The target is the Holliday junction branch migration complex subunit RuvA from Acidimicrobiia.

Target sequence: MIGSLRGTLLERWGTGEVLVEVAGVGYALTVAPSTAVSIGEPGDEVFVYVHHHIREDTQVLFGTASSEERTAFGALLGAHGVGPSLALAILSVHDPIGLAQVLATDDIDALCLVPGVGKKTAARLLVELKSRLDVPELERASSSARGDRAGGSATAAGAPPNPRADVRDALANLGYGPDEVTAVLRELPESDDVSELLRVALQRLAVS

Starting minibinder: SNMTLRQFVRAMNKTLANELLNQEVKSAEDFDRRFDALEAEFERQAIEQGFSEADRKIIAQQAFPFRIVLKKLQ

Co-folded model of the target and the binder:
């Protein structure tokens, strides 16, 4: 079971494929577009989290930029009617924290934002994802990314959304790397308005 | 000079923010028309800079989540 790879990015091809060489062995991975942008350029040393998808007569490697995304991807594949292409499409629109909120609030319209997902499919996916997903795994990812809600008062998994955590996840989904995101978050004004913070962050990133 | 994929996506995101976030957008139809025109321009620039077909597909796909974000911020 391959859980991660560290090696040289050799090339990108097809529709989201990357080749990572580790000690002379080239591993072909399928990745989301944001991951293809964020992991590096051909010739770079790269690190990628891997979901090793094993079937009786096939093996496929899926790469993600974070361990939280890898966990969410695996959980999505556990749901009936969710194949790898749909799971990647869902995660291209909704990060793990956002997806947990979509499921918790029964937000059919948010699922419709996923390419190829209409209202009938979104309603079915909502039911399937809530019944089949390991909700504790998504809640653990949500909790670790949220941080404390009010200084020393944040105590439980599933705490209310932190606007800065929402901005971080949105920027990661746009292909910004962790260091870029952390740097811009330090420059943001004090606010609880996610939309205003995201607007400021995008404006700041556009200057640099 | 040749941009990397990351550099091109950063420049694309900068242009999208300046055109659709920092300037007044009159309607949803105006937003869609302007976004579509910008997408066409990015494809033309990516071809001119010699990006592979695979990289041009990544560029086009990466514009989609940015479209969602910018539309929400209207």
């Amino acid at each position: 079971m391959i859980g991660s790879l560290r090696g040289t990015l050799l090339e990108r091809w097809g529709t989201g494929e990357v080749l990572v060489e580790v000690a002379g062995v080239g591993y072909a991975l399928t990745v989301a577009p944001s991951t293809a942008v964020s992991i590096g350029e051909p010739g770079d040393e790269v690190f990628v989290y891997v979901h090793h998808h094993i079937r009786e007569d096939t093996q496929v490697l899926f790469g993600t930029a974070s361990s939280e995304e890898r966990t969410a991807f695996g959980a999505l594949l556990g749901a009936h009617g969710v194949g790898p292409s749909l799971a990647l499409a869902i995660l291209s629109v909704h990060d793990p924290i956002g997806l947990a909120q979509v499921l918790a609030t029964d937000d059919i319209d948010a699922l419709c934002l996923v390419p190829g997902v209409g209202k009938k499919t979104a309603a079915r996916l909502l039911v399937e994802l809530k019944s089949r997903l390991d909700v504790p795994e998504l809640e653990r990812a949500s909790s670790s990314a949220r941080g404390d809600r009010a200084g020393g008062s944040a105590t439980a998994a599933g705490a209310p959304p932190n606007p800065r955590a929402d901005v971080r996840d949105a920027l990661a989904n746009l292909g910004y790397g962790p260091d870029e995101v952390t740097a811009v978050l330090r420059e943001l004004p004090e606010s609880d308005d996610v939309s205003e913070l995201l607007r400021v962050a995008l404006q700041r990133l556009a200057v640099s | 000079s040749n941009m990397t994929l990351r550099q091109f996506v950063r420049a694309m995101n900068k242009t999208l923010a300046n055109e659709l976030l920092n300037q007044e957008v009159k309607s949803a139809e105006d937003f869609d028309r302007r976004f579509d025109a910008l997408e066409a321009e990015f494809e033309r620039q990516a071809i001119e800079q010699g990006f592979s077909e695979a990289d041009r597909k990544i560029i086009a796909q990466q514009a989609f989540p940015f479209r969602i974000v910018l539309k929400k911020l209207q």

All structures and binding outcomes here are computed predictions, and none was measured in an assay.

## Trial 1: R10Y/A54K

The binder's R10, in helix 1, formed a salt bridge with target E180, packed against Y176 and hydrogen-bonded to the G175 backbone. Binder A54, in helix 3, rested on target W13. On this prediction, R10Y/A54K would make binding far weaker. The variant could not be placed reliably on the target, so its contacts offered no explanation, and either substitution could have been responsible.

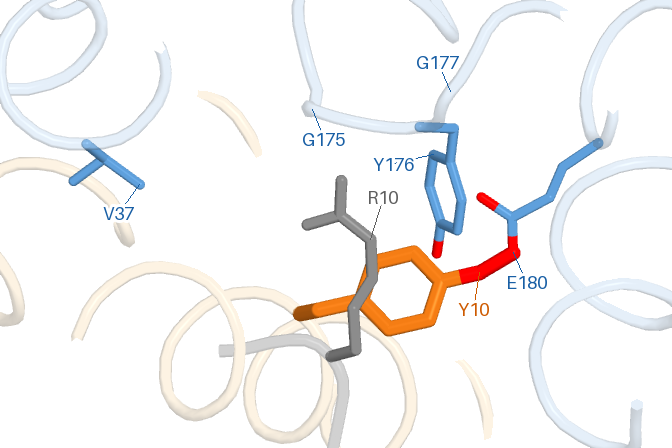
R10Y near target G175, Y176 and E180, with the old side chain in gray, the new one in orange and target residues in blue. Here and below, any dashes link polar atoms that lie close in one sampled model; only those that persist from model to model count as bonds in the text.

## Trial 2: R10K/D55E

Both substitutions preserved charge: binder R10 paired with target E180, and D55, in helix 3, with target R12. Per the model, binding moved downward from the parent, still the starting design. K10 kept the E180 salt bridge but not arginine's other contacts, while E55 found no stable partner. The longer acid may have been poorly placed to reach R12, though its effect was not isolated.

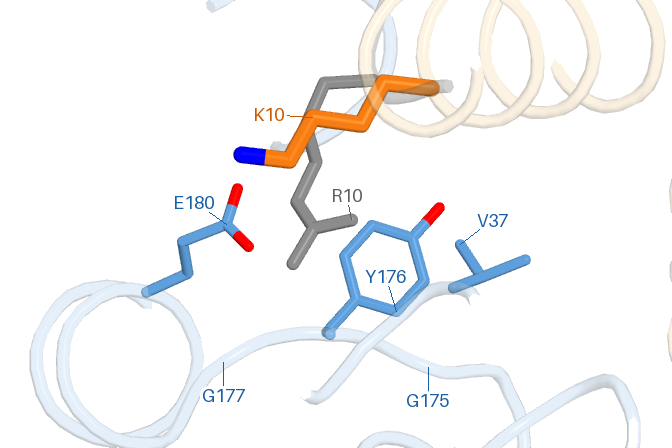
R10K beside target Y176 and E180.

## Trial 3: L73Q

Near the end of helix 3, binder L73 packed against target S195, L198 and R199, and its backbone hydrogen-bonded to R199. Given L73Q, the variant was expected to roughly equal the parent in binding, and the parent stayed. Glutamine lay against target V194 instead. This end of the helix apparently did not require a hydrophobic side chain.

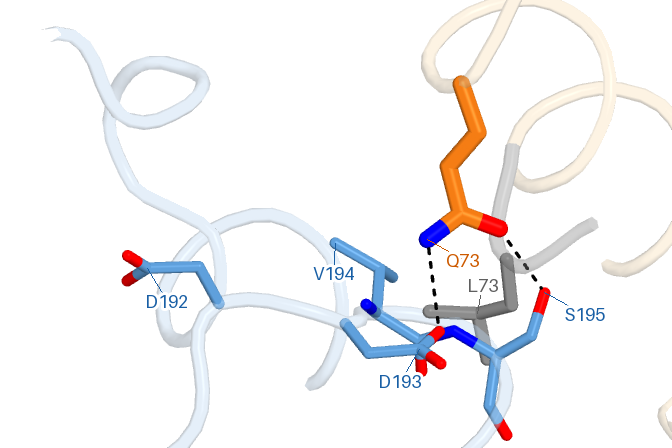
L73Q near target V194 and S195, with the old binder superimposed on the new pose.

## Trial 4: I58E/F66T

Both positions presented hydrophobic side chains from binder helix 3, I58 to target P33 and A36, and F66 to target L174 and L202. The pair of substitutions was predicted to weaken binding. E58 made a salt bridge with target R12, T66 only grazed L174, and the binder shifted, pulling its L5 off target R12 and V37. The new charge pair probably could not repay the lost nonpolar packing.

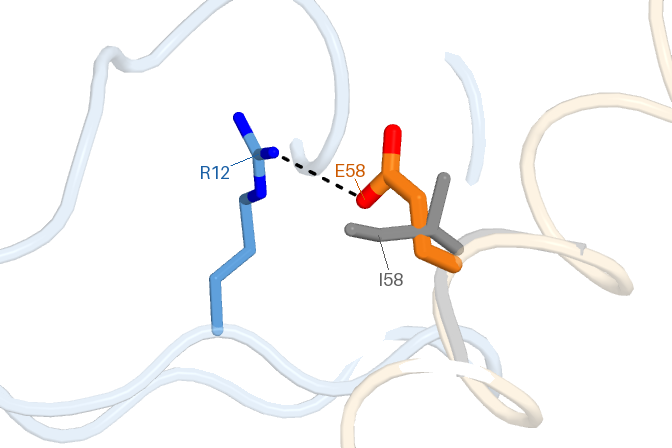
I58E and target R12, with the old binder overlaid on the new pose.

## Trial 5: L21M

Binder L21, in the loop after helix 1, lay against target R199, L202 and Q203. In the model, L21M moved binding neither up nor down appreciably, and it was not kept. Methionine packed against S195 and L198, and its backbone hydrogen-bonded to R199. A flexible hydrophobic side chain seemed to trade one patch of this target helix for a comparable one.

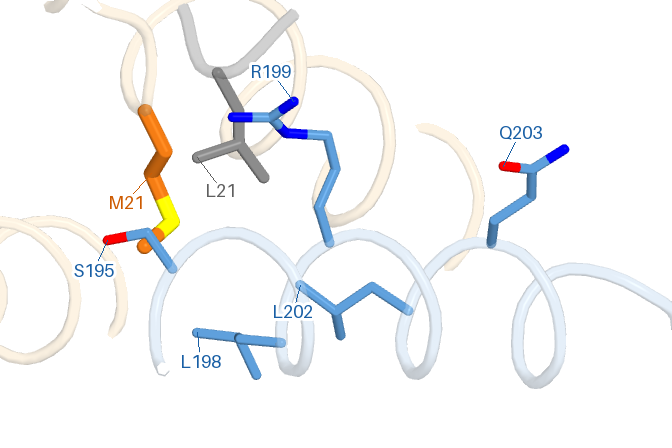
L21M among target S195, L198, R199, L202 and Q203.

## Trial 6: L5Q

At the start of helix 1, binder L5 packed against target R12 and V37. With L5Q, the variant was expected to bind less well than the parent. Glutamine made no lasting contact, the binder moved, and its neighboring T4 and R6 lost their hold on target E41. Leucine likely anchored this end of the helix by covering nonpolar surface, a job that suits an amide poorly.

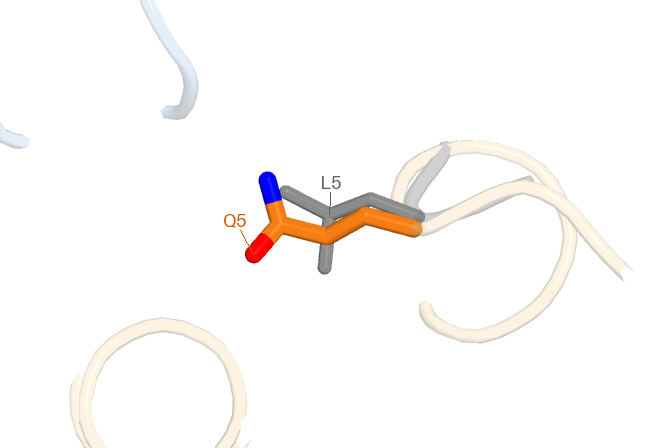
L5Q with the old binder superimposed on the new pose and no target residue close enough to draw.

## Trial 7: L73I

This trial returned to binder L73, which touched target S195, L198 and R199. On this prediction, L73I would leave binding about the same, so leucine stayed. Isoleucine packed only against L198, and binder V69 lost contact with that residue. Together with L73Q, this suggested that the exact packing at position 73 mattered little.

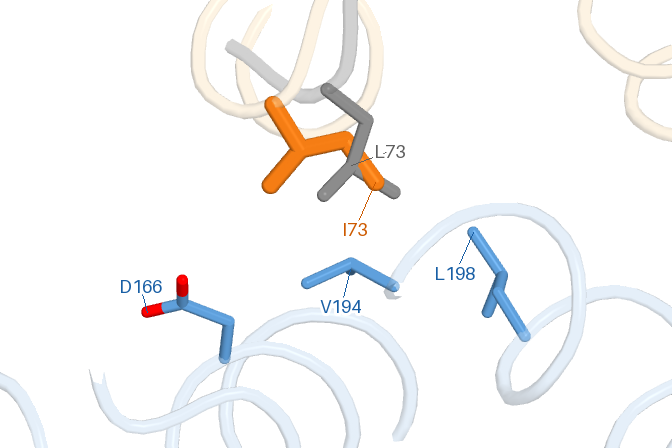
L73I near target V194 and L198, with the old binder overlaid on the new pose.

## Trial 8: Q62K

From the middle of helix 3, binder Q62 hydrogen-bonded to the backbones of target S34, N173 and L174. Per the model, Q62K lowered binding relative to the parent. Lysine settled on no partner, and the binder shifted, losing helix 1 contacts with target R12, S38 and E41. Glutamine's amide can both donate and accept hydrogen bonds, whereas lysine only donates and adds length and charge, which probably made it a poor fit.

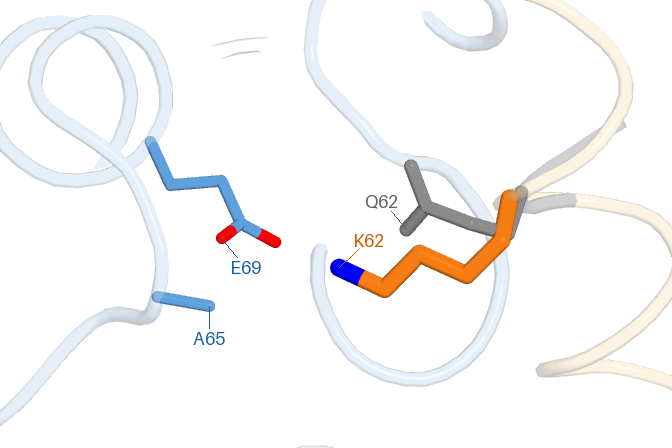
Q62K near target A65 and E69, with the old binder superimposed on the new pose.

## Trial 9: F66M

The ring of binder F66 sat against target L174 and L202. Given F66M, the variant was expected to surpass the parent in binding, and it became the new parent. Methionine touched only L174, while binder Q62 gained packing against target P33. A slimmer, flexible side chain, still long and hydrophobic, may have let helix 3 seat more comfortably.

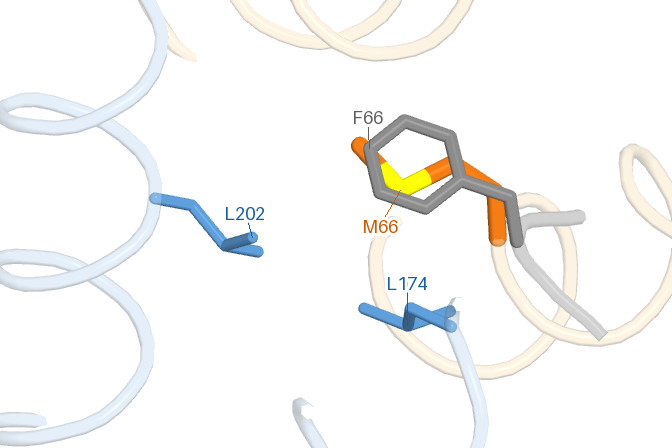
F66M beside target L174 and L202.

## Trial 10: R10L

In the F66M parent, binder R10 still contacted target G175, Y176 and E180. R10L was predicted to make little difference to binding and was not adopted. Leucine packed against Y176, giving up the salt bridge and the backbone hydrogen bond. The charge pair therefore looked dispensable, perhaps because nonpolar packing compensated. This also cautioned against blaming position 10 alone for trials 1 and 2.

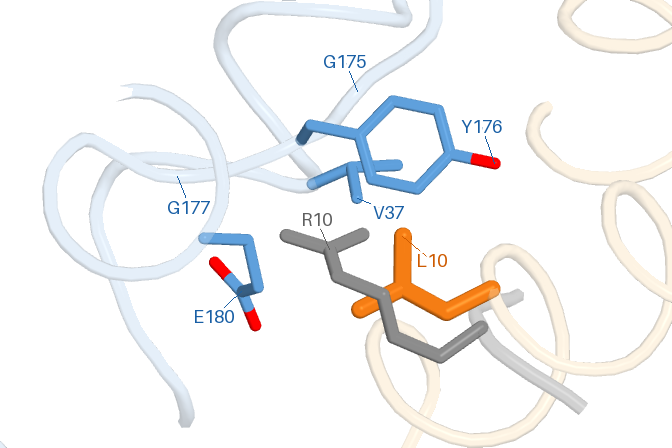
R10L beside target Y176 and E180.

## Trial 11: Q62N/L70E

Binder Q62 packed against target P33 and S34 and bonded to the S34, N173 and L174 backbones. Farther along helix 3, L70 just brushed target L202. Modelled binding fell far below the parent's with Q62N/L70E. N62 hydrogen-bonded to the P33 backbone and touched V37, while E70 had no consistent contact. The shorter amide probably could not span the gap from S34 to L174, although the added charge at position 70 may also have hurt.

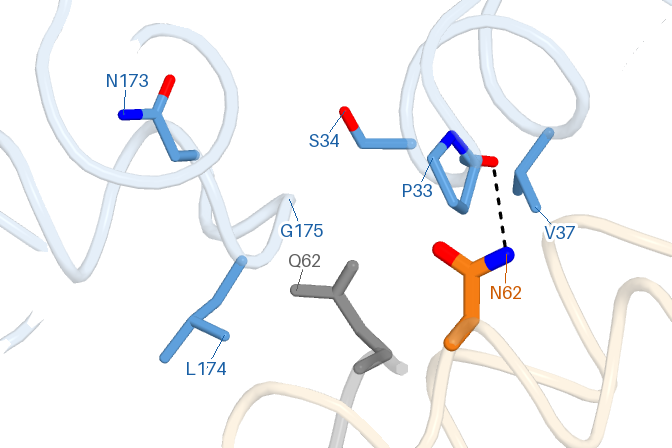
Q62N among target P33, S34, V37, N173 and L174.

## Trial 12: F64L

In this parent, F64 of binder helix 3 packed against target V93 and L113. With F64L, the variant was expected to bind better than the parent, and it took over, carrying F66M along. Leucine kept only the V93 contact. A smaller aliphatic side chain may have suited this hydrophobic patch better than a ring, but the contacts alone did not explain the gain.

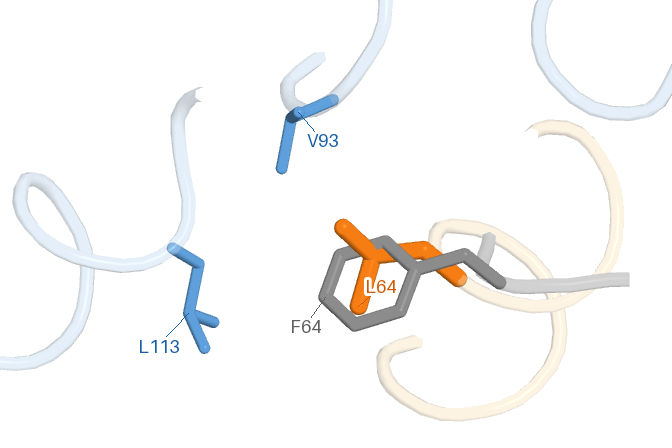
F64L beside target V93 and L113.

## Trial 13: L5R

Binder L5 still lay against target R12 and V37. On this prediction, L5R would make binding much weaker. Arginine found no steady partner, and binder R6 lost its backbone hydrogen bond to target E41. The substitution removed a hydrophobic contact and brought a positive charge near the target's own R12, both plausible costs.

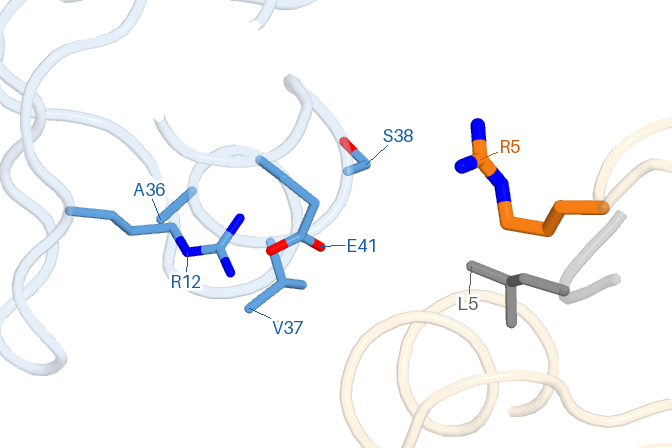
L5R near target R12, V37 and E41.

## Trial 14: L5T

Here a small polar residue replaced binder L5 against target R12 and V37. Per the model, binding moved downward with L5T. Threonine hydrogen-bonded to R12 but no longer packed against V37, and binder I58 and Q62 both lost contact with target P33. As with glutamine and arginine, the likeliest cause was the loss of leucine's nonpolar bulk, which a hydrogen bond did not replace.

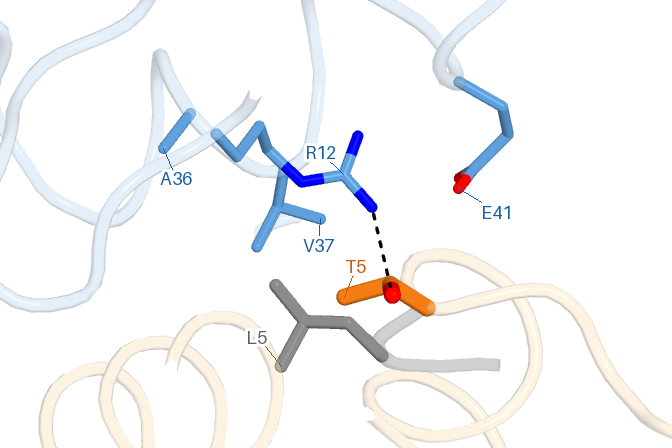
L5T beside target R12 and V37.

## Trial 15: R6K

In the current parent, R6 of binder helix 1 held target E41 through a backbone hydrogen bond. Given R6K, the variant was expected to about match the parent in binding, and arginine stayed. Lysine kept that bond and packed against target V37 and S38. Since the bond came from the main chain, swapping one long basic side chain for another probably disturbed little.

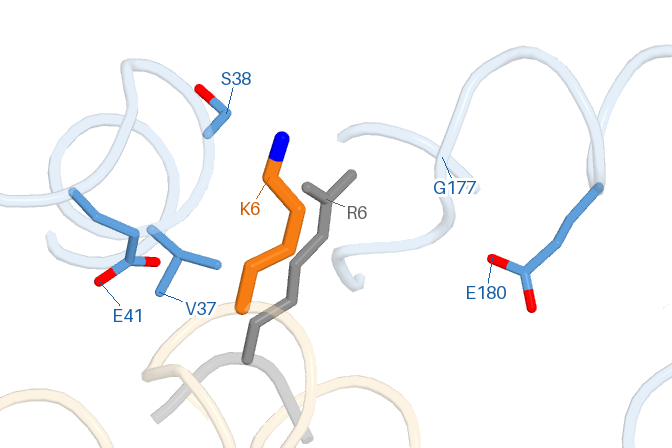
R6K near target V37, S38 and E41.

## Trial 16: I58L

Binder I58 packed against target P33 and A36. I58L was predicted to weaken binding. Leucine touched the same residues, but elsewhere binder A54 left target W13, Q62 left P33 and L73 left L198. Hydrophobicity alone seemed insufficient here: isoleucine branches closer to the backbone, and that shape may have set how helix 3 lay.

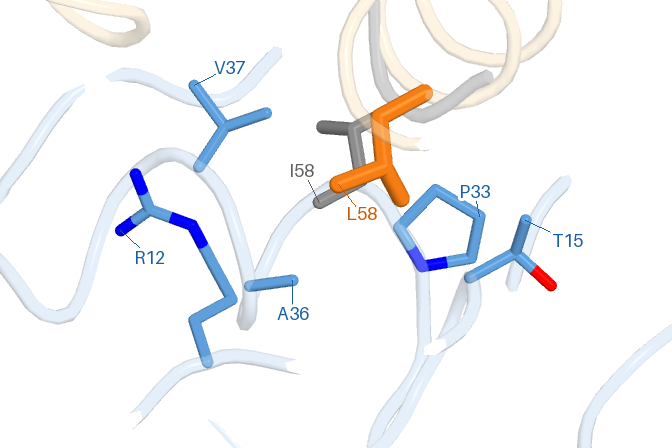
I58L beside target P33 and A36.

## Trial 17: P65K

Binder P65, within helix 3, rested on target L174. In the model, P65K sent binding far below the parent's. Lysine hydrogen-bonded to target S34 and the N173 backbone and touched S92, but binder A54, I58 and Q62 lost packing against target W13, A36 and P33, respectively. A long, charged side chain probably crowded a spot suited to compact proline, and removing proline may also have altered the helix's bend.

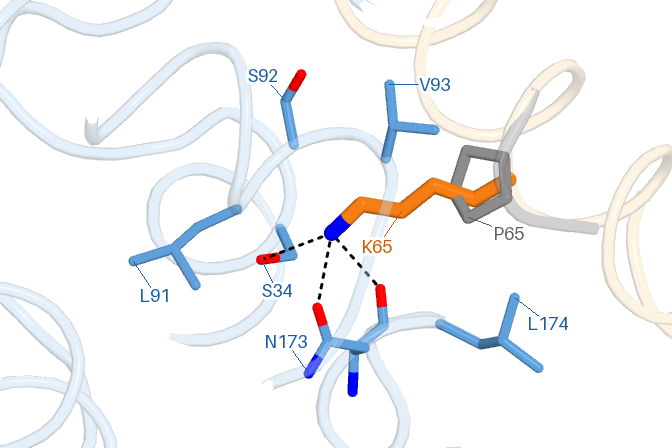
P65K among target S34, S92, N173 and L174.

## Trial 18: K14Y/N18E

In binder helix 1, K14 packed against target A206 and hydrogen-bonded to the S208 backbone, while N18 scarcely reached A206. With K14Y/N18E, the variant was expected to outdo the parent in binding, and both substitutions were kept. Y14 packed against target L202 and Q203, E18 formed a salt bridge with R199, and binder R10 gained contacts with L205 and A206. An aromatic ring over leucine and an acid opposite arginine both plausibly suited this target helix, but neither was tested alone.

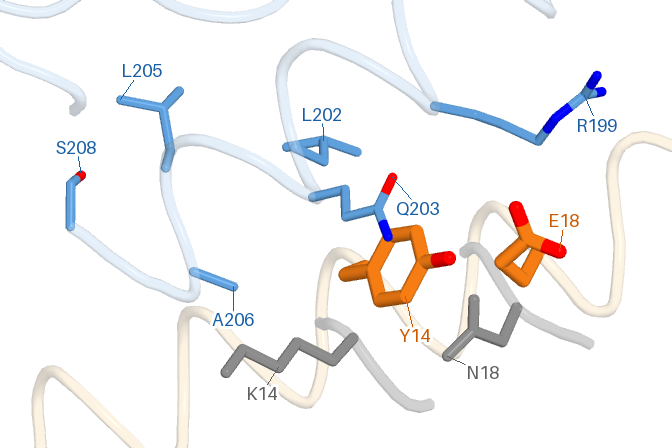
K14Y/N18E beside target R199, L202, Q203 and A206.

## What the target wants

The best design overall carried K14Y/N18E/F64L/F66M. It was predicted to bind far better than the starting design, with a confidently modelled interface.

Final sequence: SNMTLRQFVRAMNYTLAEELLNQEVKSAEDFDRRFDALEAEFERQAIEQGFSEADRKIIAQQALPMRIVLKKLQ

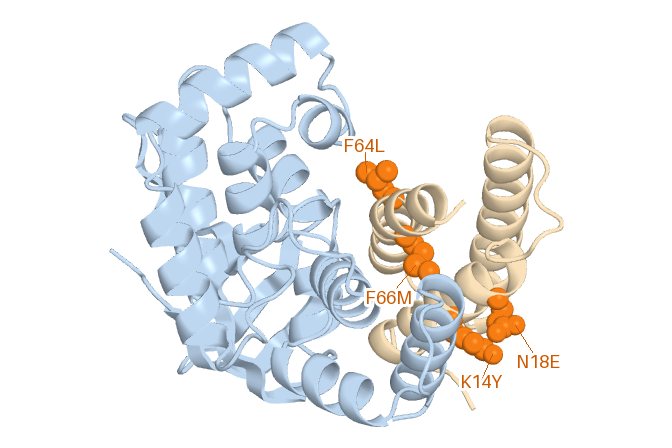
The final complex, with the target in pale blue, the binder in pale orange and side chains that differ from the start as orange spheres.

The predictions favor a binder that holds the target with helices 1 and 3. Helix 1 did best with leucine at position 5, against target R12 and V37. It also benefited from Y14 and E18 together, facing target L202, Q203 and R199.

Along binder helix 3, the predictions favor isoleucine at 58 against target P33 and A36, glutamine at 62 bonding to the target backbone at S34, and proline at 65. At 64 and 66, leucine and methionine were preferred to phenylalanine, and in the final model they packed against target P115 and L174, respectively. Binder D55 kept its salt bridge with target R12, though its value was never tested alone. Binder positions 6, 10, 21 and 73 tolerated the single substitutions tried.

The predictions argue against polar or charged side chains at binder position 5, lysine at 62 or 65, and even leucine at 58. New hydrogen bonds and salt bridges did not rescue variants that lost their packing. Across these models, side chains that fit the surface mattered more than additional contacts.